# Fitting an antibody to the basic face of a YlxR domain

The site on this YlxR domain-containing protein poses a problem of charge and shape. Flexible lysines and arginines surround an exposed strand and a few small hydrophobic patches, and a binder must compensate for the water it strips from these polar groups. The binder here is an antibody Fv.

Target sequence: MKKHIPIRMCIVCKNRFEQNMLFRFKVVLGDIVPKAEHGRSGYLCQNCIEREDKVLQKAFSKICKNLNTKITQQGLKEIFLNGKD

Starting Fv: VH: EVQLVESGGGLVQPGGSLRLSCAASGFTFSEYNMNWVRQAPGKGLEWVGEIVPIELAVTTHYAESVKGRFTISRDDSKNSLYLQMNSLKTEDTAVYYCARLSYIYTSSGSYTPTLDPWGQGTTVTVSS VL: DIVMTQTPLSLSVTPGQPASISCKSSQSLLLRPNKNQLNWVLQKPGQSPQRLIYEASKRFSGVPDRFSGSGSGTDFTLKISRVEAEDVGVYYCMQTLDDLTFGQGTKLEIK

All structures and effects on binding come from a structure prediction model and its assessment of the interface, not from measurement. Antibody residues are marked HC (heavy chain) or LC (light chain), and unmarked residues belong to the target. Numbering is sequential along each chain. Each trial is compared with the template, the best design up to that point.

## The target strand from Lys14 to Glu18

Trial 1 combines HC Tyr103 to His, HC Ser108 to Gly, HC Ser110 to Ile and LC Leu31 to Tyr. HC Tyr103 hydrogen-bonds to the Lys14 backbone and rests against Asn15 and Arg16. HC Ser108 grazes Met21, HC Ser110 has no steady partner, and LC Leu31 brushes Cys13, Asn15, Phe17 and Asn47.

Given these substitutions, the model would expect improved binding, and the variant becomes the template. HC His103 and HC Gly108 keep their predecessors' contacts, HC Ile110 lies against Asn15 and Phe17, and LC Tyr31 meets Asn15 and makes a backbone hydrogen bond with Asn47. Elsewhere, hydrogen bonds to Asn15 and Cys13 appear, while HC Glu31 and HC Val52 lose contacts. Covering Phe17 with isoleucine plausibly helps, but the four effects cannot be separated.

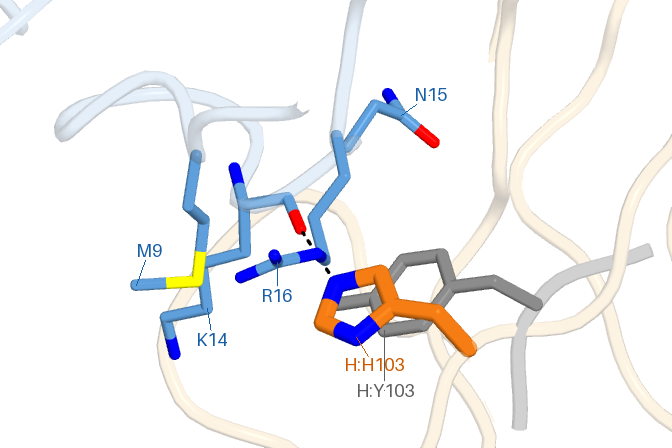
HC Tyr103 to His beside Met9, Lys14, Asn15 and Arg16, with the old side chain gray, the new one orange and target residues blue. Dashes in these pictures mark polar contacts in a single prediction; the text counts only contacts that most of the models share.

Trial 2 makes HC His103 to Leu, HC Pro113 to Ser, LC Gln37 to Val and LC Asp98 to Tyr. The histidine spans Lys14 to Arg16, the proline sits against Lys14 and Asn15, the glutamine hydrogen-bonds to Cys13 and Asn15, and the aspartate pairs with Lys58 and Lys62. The set is predicted to be highly unfavorable for binding. The model finds no reliable placement for the antibody, perhaps because several polar contacts are removed at once.

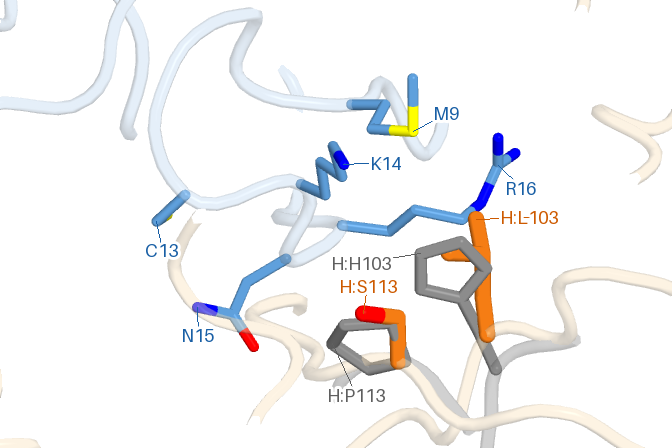
HC His103 to Leu and HC Pro113 to Ser, overlaid on the template's pose near Lys14, Asn15 and Arg16.

Trial 3 pairs HC Thr59 to Asp with HC Gly109 to Glu. The threonine lightly touches Lys62 and Ile63, and the glycine shares a backbone hydrogen bond with Glu18. For this pair, the model expects binding to fall sharply, and the bound arrangement is uncertain. Even on a basic target, an added acid may be repelled locally, here by Glu18. Losing glycine's backbone freedom could also matter.

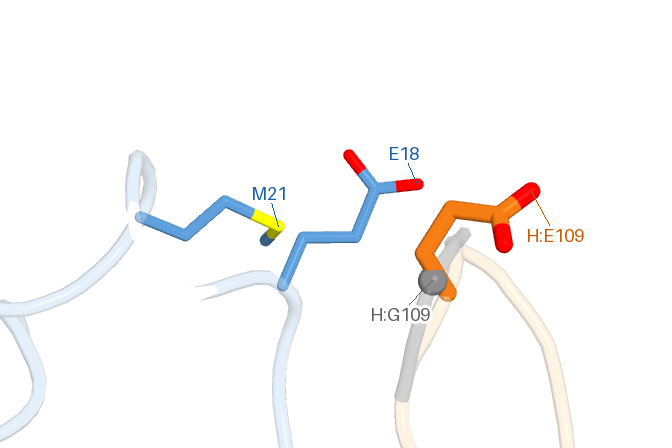
HC Gly109 to Glu near Glu18 and Met21.

Trial 4 brings together HC Gly109 to Arg, HC Tyr111 to Glu, LC Tyr31 to Thr and LC Leu97 to Val. Near the glycine's bond to Glu18, HC Tyr111 covers Ile7 and Arg16 and pairs with the Arg16 backbone. LC Tyr31 contacts Asn15 and Asn47, while LC Leu97 skims Val12, Cys13 and Arg51.

Given these changes, the model would expect diminished binding. HC Arg109 forms a salt bridge with Glu18, HC Glu111 forms one with Arg16, and LC Thr31 contacts Cys13 and Asn15. However, the backbone bond to Glu18 and the packing against Ile7 disappear, and the new charge pairs may not repay those losses.

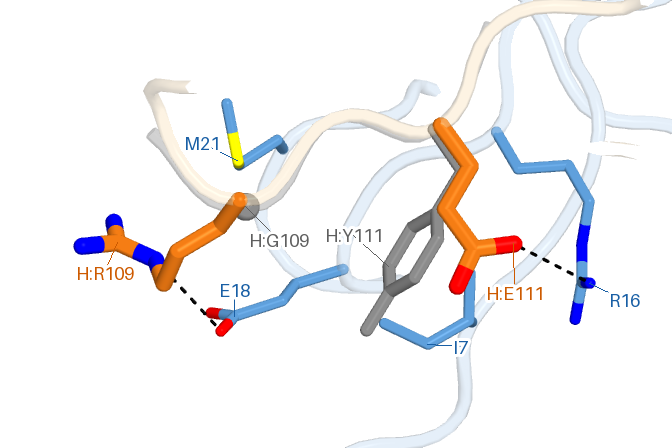
HC Tyr111 to Glu and HC Gly109 to Arg with Ile7, Arg16, Glu18 and Met21.

## Lys58, Lys62 and the neighboring CDR-H3 contacts

Trial 5 changes LC Asp99 to Gly, at a CDR-L3 position that forms salt bridges with the helical residues Lys58 and Lys62. The substitution is predicted to be strongly unfavorable for binding. Glycine makes no lasting contact, and although HC His103 gains a hydrogen bond to Arg16, the lost charge pairing appears to matter much more.

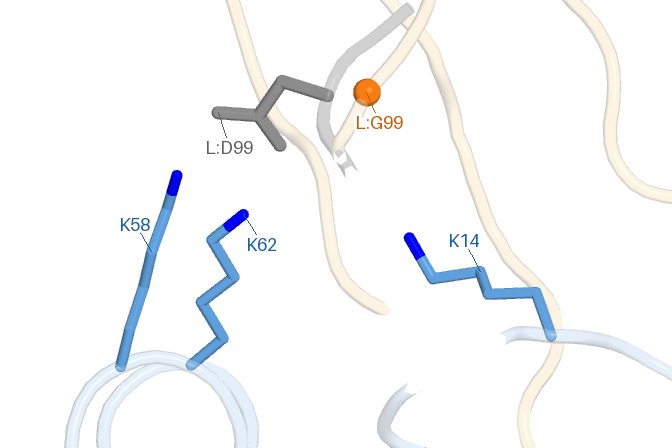
LC Asp99 to Gly with Lys14, Lys58 and Lys62.

Trial 6 changes HC Pro113 to Trp, where CDR-H3 rests on Lys14 and Asn15. For this substitution, the model expects binding to drop steeply, and it offers no trustworthy complex. The indole may be too large for the space, and proline's constrained backbone may help shape the loop.

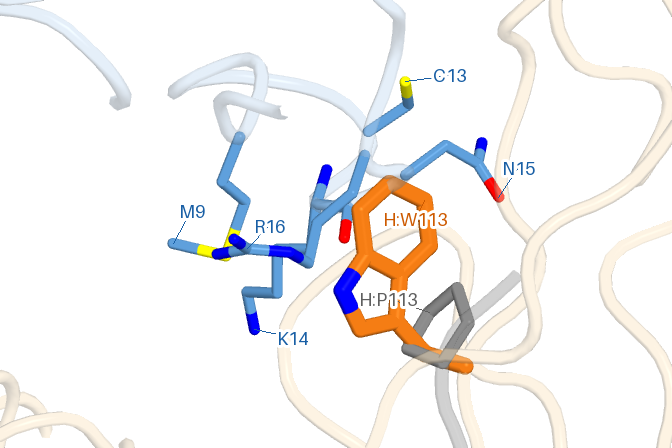
HC Pro113 to Trp, overlaid on the template's pose near Cys13, Lys14 and Asn15.

Trial 7 returns to the partner of Lys58 and Lys62 with LC Asp99 to Trp. Given this change, the model would expect greatly diminished binding. No dependable pose emerges. Since neither a tiny nor a bulky neutral residue replaces aspartate, its charge and fit probably both count.

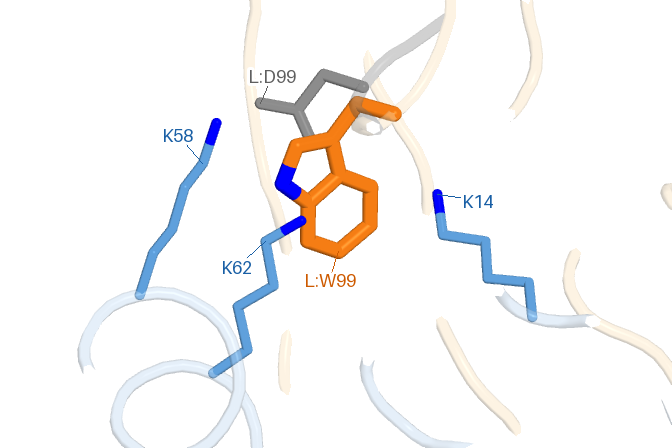
LC Asp99 to Trp, overlaid on the template's pose near Lys14, Lys58 and Lys62.

Trial 8 combines HC Gly109 to Asn and HC Tyr111 to His, whose backbones pair with Glu18 and Arg16 respectively. The combination is computed to be very unfavorable for binding, and its contacts cannot be read with confidence. Asparagine may restrict the loop, while the smaller, more polar histidine may cover Ile7 and Arg16 less well.

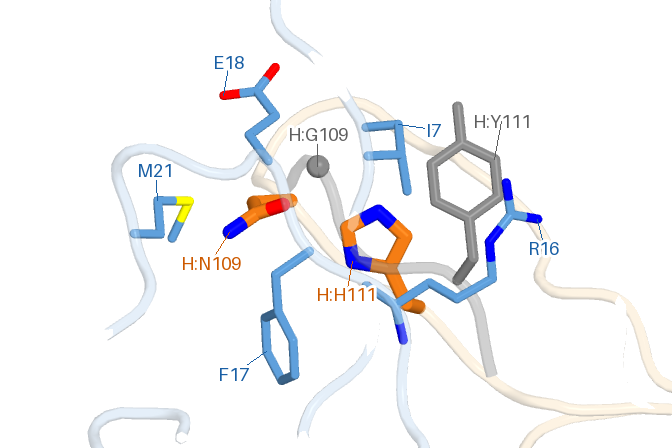
HC Tyr111 to His and HC Gly109 to Asn near Ile7, Arg16 and Glu18.

## Arg40 and the strand edge

Trial 9 makes HC Glu55 to Ser in CDR-H2, where glutamate lies along Arg40. For this substitution, the model expects binding to fall. Serine only grazes Arg40, although LC Leu97 gains contact with Arg51. The likely cost is the loss of reach and negative charge beside an arginine.

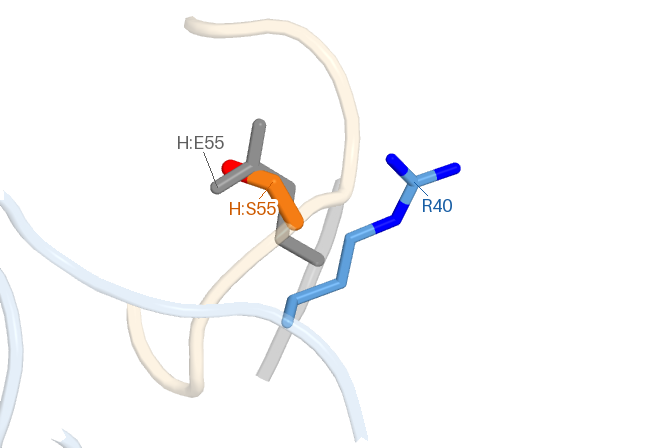
HC Glu55 to Ser beside Arg40.

Trial 10 introduces HC Gly108 to Lys, HC Gly109 to Trp, HC Tyr111 to Leu and LC Tyr31 to Asn. The glycines meet Met21 and Glu18, HC Tyr111 covers Ile7 and Arg16, and LC Tyr31 contacts Asn15 and Asn47. Given all four, the model would expect much weaker binding. It cannot settle on a pose. Two large side chains in place of glycines could distort CDR-H3, though losing either tyrosine could contribute.

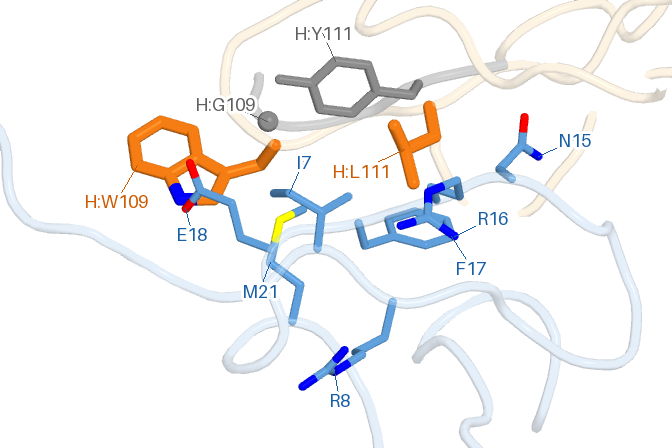
HC Tyr111 to Leu and HC Gly109 to Trp, overlaid on the template's pose near Ile7, Arg16 and Glu18.

Trial 11 changes HC Glu55 to Trp, again at the Arg40 contact. The substitution is predicted to be unfavorable for binding. Tryptophan still lies against Arg40 and adds a backbone hydrogen bond to it, while Lys14 gains a bond to LC Asp98 but loses its salt bridge with HC Glu50. Together with the serine result, this suggests that bulk cannot stand in for glutamate's chemistry.

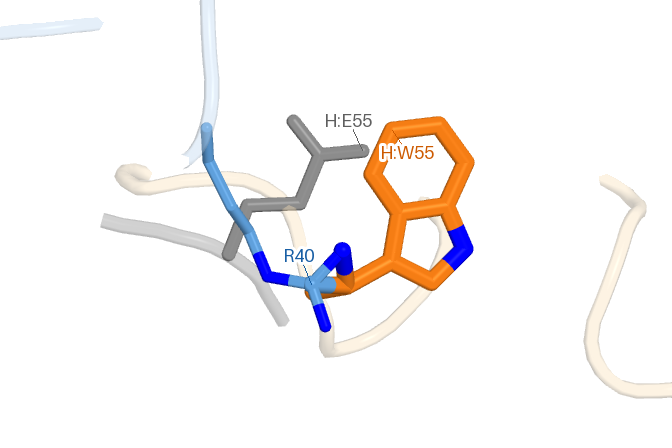
HC Glu55 to Trp beside Arg40.

## HC His103 and the CDR-L3 acids

Trial 12 makes HC His103 to Gln, HC Gly109 to Asp, HC Ile110 to Gln and LC Asp98 to Tyr. The three heavy-chain residues line the strand from Lys14 to Glu18, and the aspartate bridges Lys58 and Lys62. For this set, the model expects binding to fall a long way, with no credible docking. Lost packing at Phe17, an acid beside Glu18 and lost salt bridges are all possible causes.

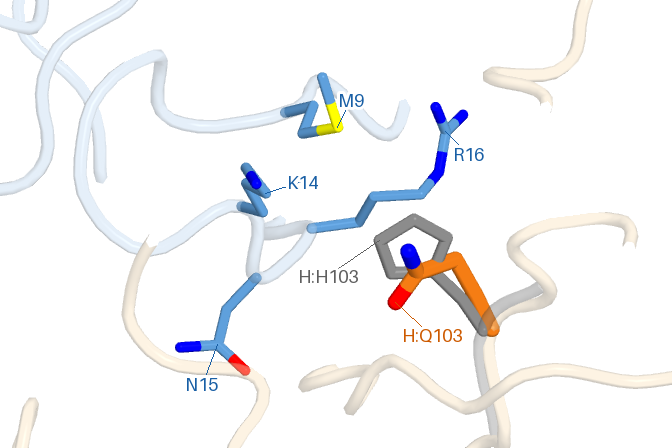
HC His103 to Gln, overlaid on the template's pose near Met9, Lys14, Asn15 and Arg16.

Trial 13 combines HC Thr59 to Leu, HC His103 to Tyr, LC Asp98 to Glu and LC Asp99 to Glu. The threonine brushes Lys62 and Ile63, the histidine spans Lys14 to Arg16, and both aspartates pair with Lys58 and Lys62. Given these substitutions, the model would expect severely diminished binding. The complex is left unresolved. Both acids keep their charge, so their length may matter, but the heavy-chain changes could equally be responsible.

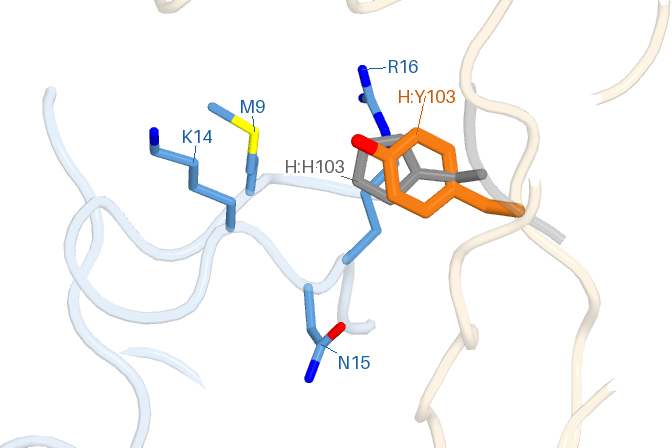
HC His103 to Tyr with Met9, Lys14, Asn15 and Arg16.

## The loops around Asn47 and Phe17

Trial 14 changes LC Arg32 to Ala in CDR-L1, where arginine leans on Asn47. The substitution is predicted to be favorable for binding and is carried into the template. Alanine scarcely reaches Asn47, and no new contact explains the gain. Removing a flexible positive side chain near a basic target may reduce repulsion or the cost of ordering it.

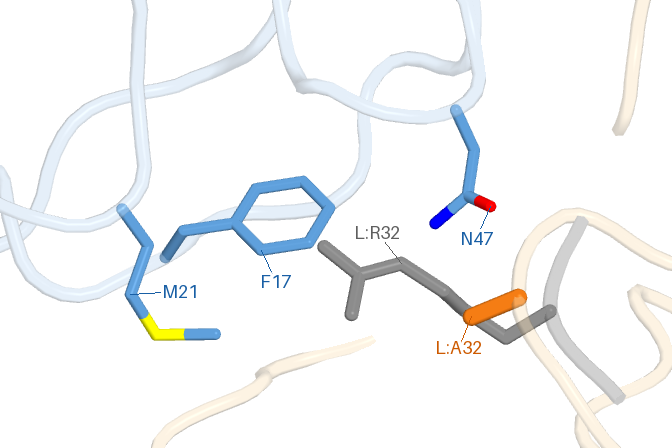
LC Arg32 to Ala with Phe17, Met21 and Asn47.

Trial 15 makes HC Thr106 to Ser, at a CDR-H3 position with no persistent target contact. For this change, the model expects binding to hold about level, and the template keeps threonine. Serine also finds no partner, so the missing methyl group seems to matter little.

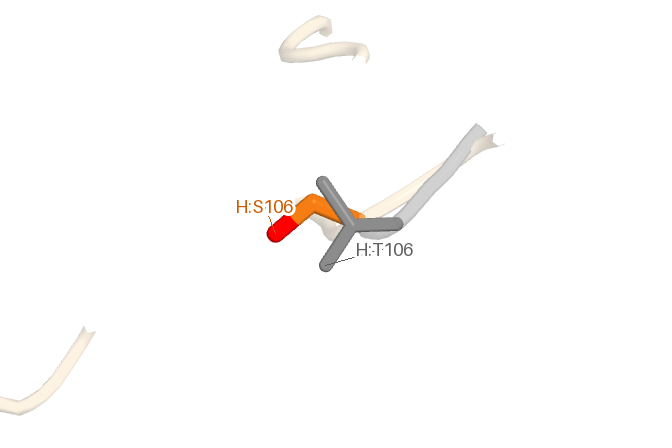
HC Thr106 to Ser, with no target residue close enough to draw.

Trial 16 combines HC Glu55 to Asp, HC Ile110 to Phe, HC Tyr111 to Phe and HC Pro113 to Ser. In this template the glutamate just reaches Arg40. The isoleucine contacts Asn15 and Phe17, the tyrosine Ile7 and Arg16, and the proline Lys14 and Asn15.

Given this set, the model would expect far weaker binding. The antibody shifts, with HC Asp55 making a backbone hydrogen bond to Arg40, both phenylalanines reaching Phe17, and HC Ser113 bonding to Asn15. The backbone pairing with Arg16 is lost, as are contacts from HC Thr112, LC Tyr31 and LC Gln37. Mostly conservative changes may together pull the loop out of alignment with the strand.

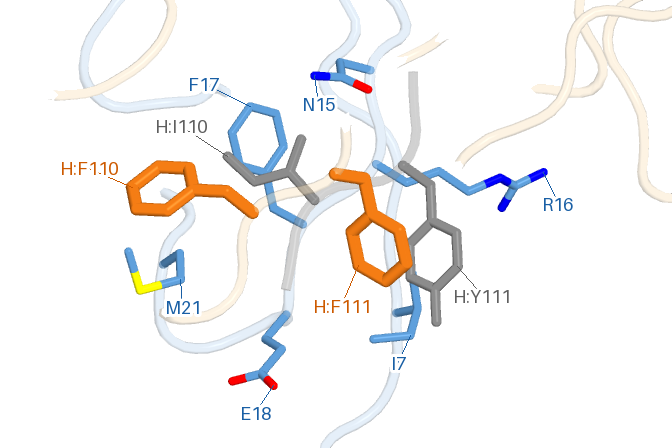
HC Tyr111 to Phe and HC Ile110 to Phe near Ile7, Asn15, Arg16, Phe17 and Met21.

Trial 17 pairs HC Pro53 to Lys with LC Tyr31 to Leu, which restores the starting residue there. The proline has no steady target contact, and the tyrosine rests on Asn15. The pair is predicted to be favorable for binding, and both substitutions are kept.

LC Leu31 fits against Cys13, Asn15 and Asn47. HC Lys53 has no stable partner, but nearby HC Glu55 gains hydrogen bonds to Tyr43 and the Ser41 backbone. HC Thr112 loses its bond to Asn15, and LC Gln37 its bond to Cys13. Replacing proline may let CDR-H2 settle closer, though either substitution could account for the gain.

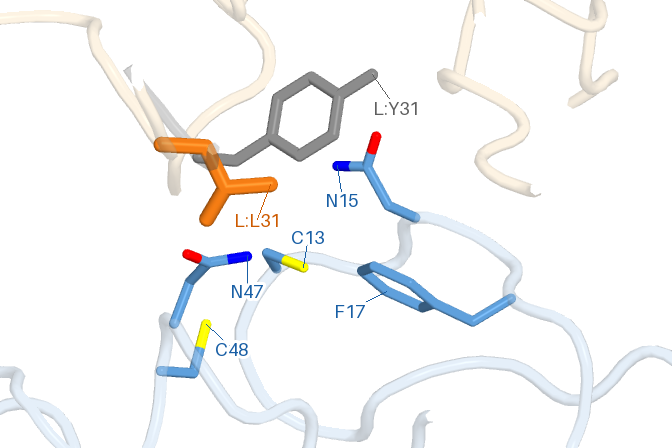
LC Tyr31 to Leu with Cys13, Asn15, Phe17, Asn47 and Cys48.

## The whole interface

The best design comes from trial 17 and is predicted to bind far better than the start. It carries HC Pro53 to Lys, HC Tyr103 to His, HC Ser108 to Gly, HC Ser110 to Ile and LC Arg32 to Ala.

Final Fv: VH: EVQLVESGGGLVQPGGSLRLSCAASGFTFSEYNMNWVRQAPGKGLEWVGEIVKIELAVTTHYAESVKGRFTISRDDSKNSLYLQMNSLKTEDTAVYYCARLSHIYTSGGIYTPTLDPWGQGTTVTVSS VL: DIVMTQTPLSLSVTPGQPASISCKSSQSLLLAPNKNQLNWVLQKPGQSPQRLIYEASKRFSGVPDRFSGSGSGTDFTLKISRVEAEDVGVYYCMQTLDDLTFGQGTKLEIK

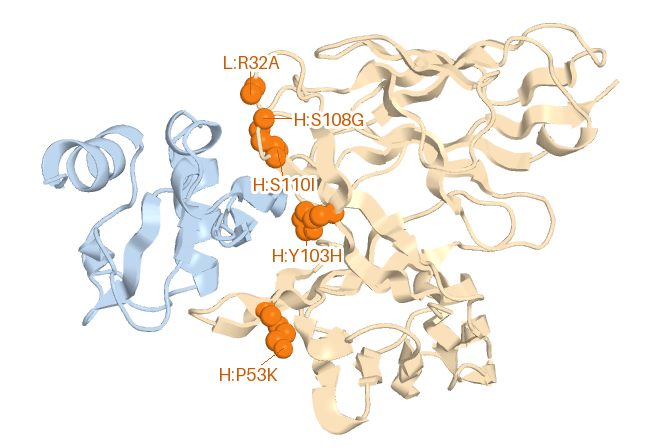
The final complex, with the target pale blue, the binder pale orange and side chains that differ from the start as orange spheres.

The predictions favor precisely placed acids. LC Asp98 and LC Asp99 pair with Lys58, HC Glu50 with Lys14 and Lys62, and HC Glu55 with Arg8 while also engaging Arg40, Ser41 and Tyr43. Single substitutions directly support LC Asp99 and HC Glu55.

Along the strand, they favor backbone hydrogen bonds backed by close packing: HC His103 at Lys14, hydrophobic HC Ile110 on Phe17, aromatic HC Tyr111 over Ile7 and Arg16, and compact HC Pro113 against Lys14 and Asn15. Of these, only the proline is tested alone. Aliphatic side chains complete the interface, with HC Ile54 on Ile63, HC Leu56 on Phe25 and LC Leu31 near Cys13. Beside Asn47, small, neutral LC Ala32 is preferred to arginine.

The predictions argue against neutralizing LC Asp99 or HC Glu55, putting bulk in place of HC Pro113, or trading backbone pairing and packing for extra salt bridges. They also favor leaving HC Gly109 and HC Tyr111 alone, since every variant that replaces either fares worse, although always alongside other substitutions.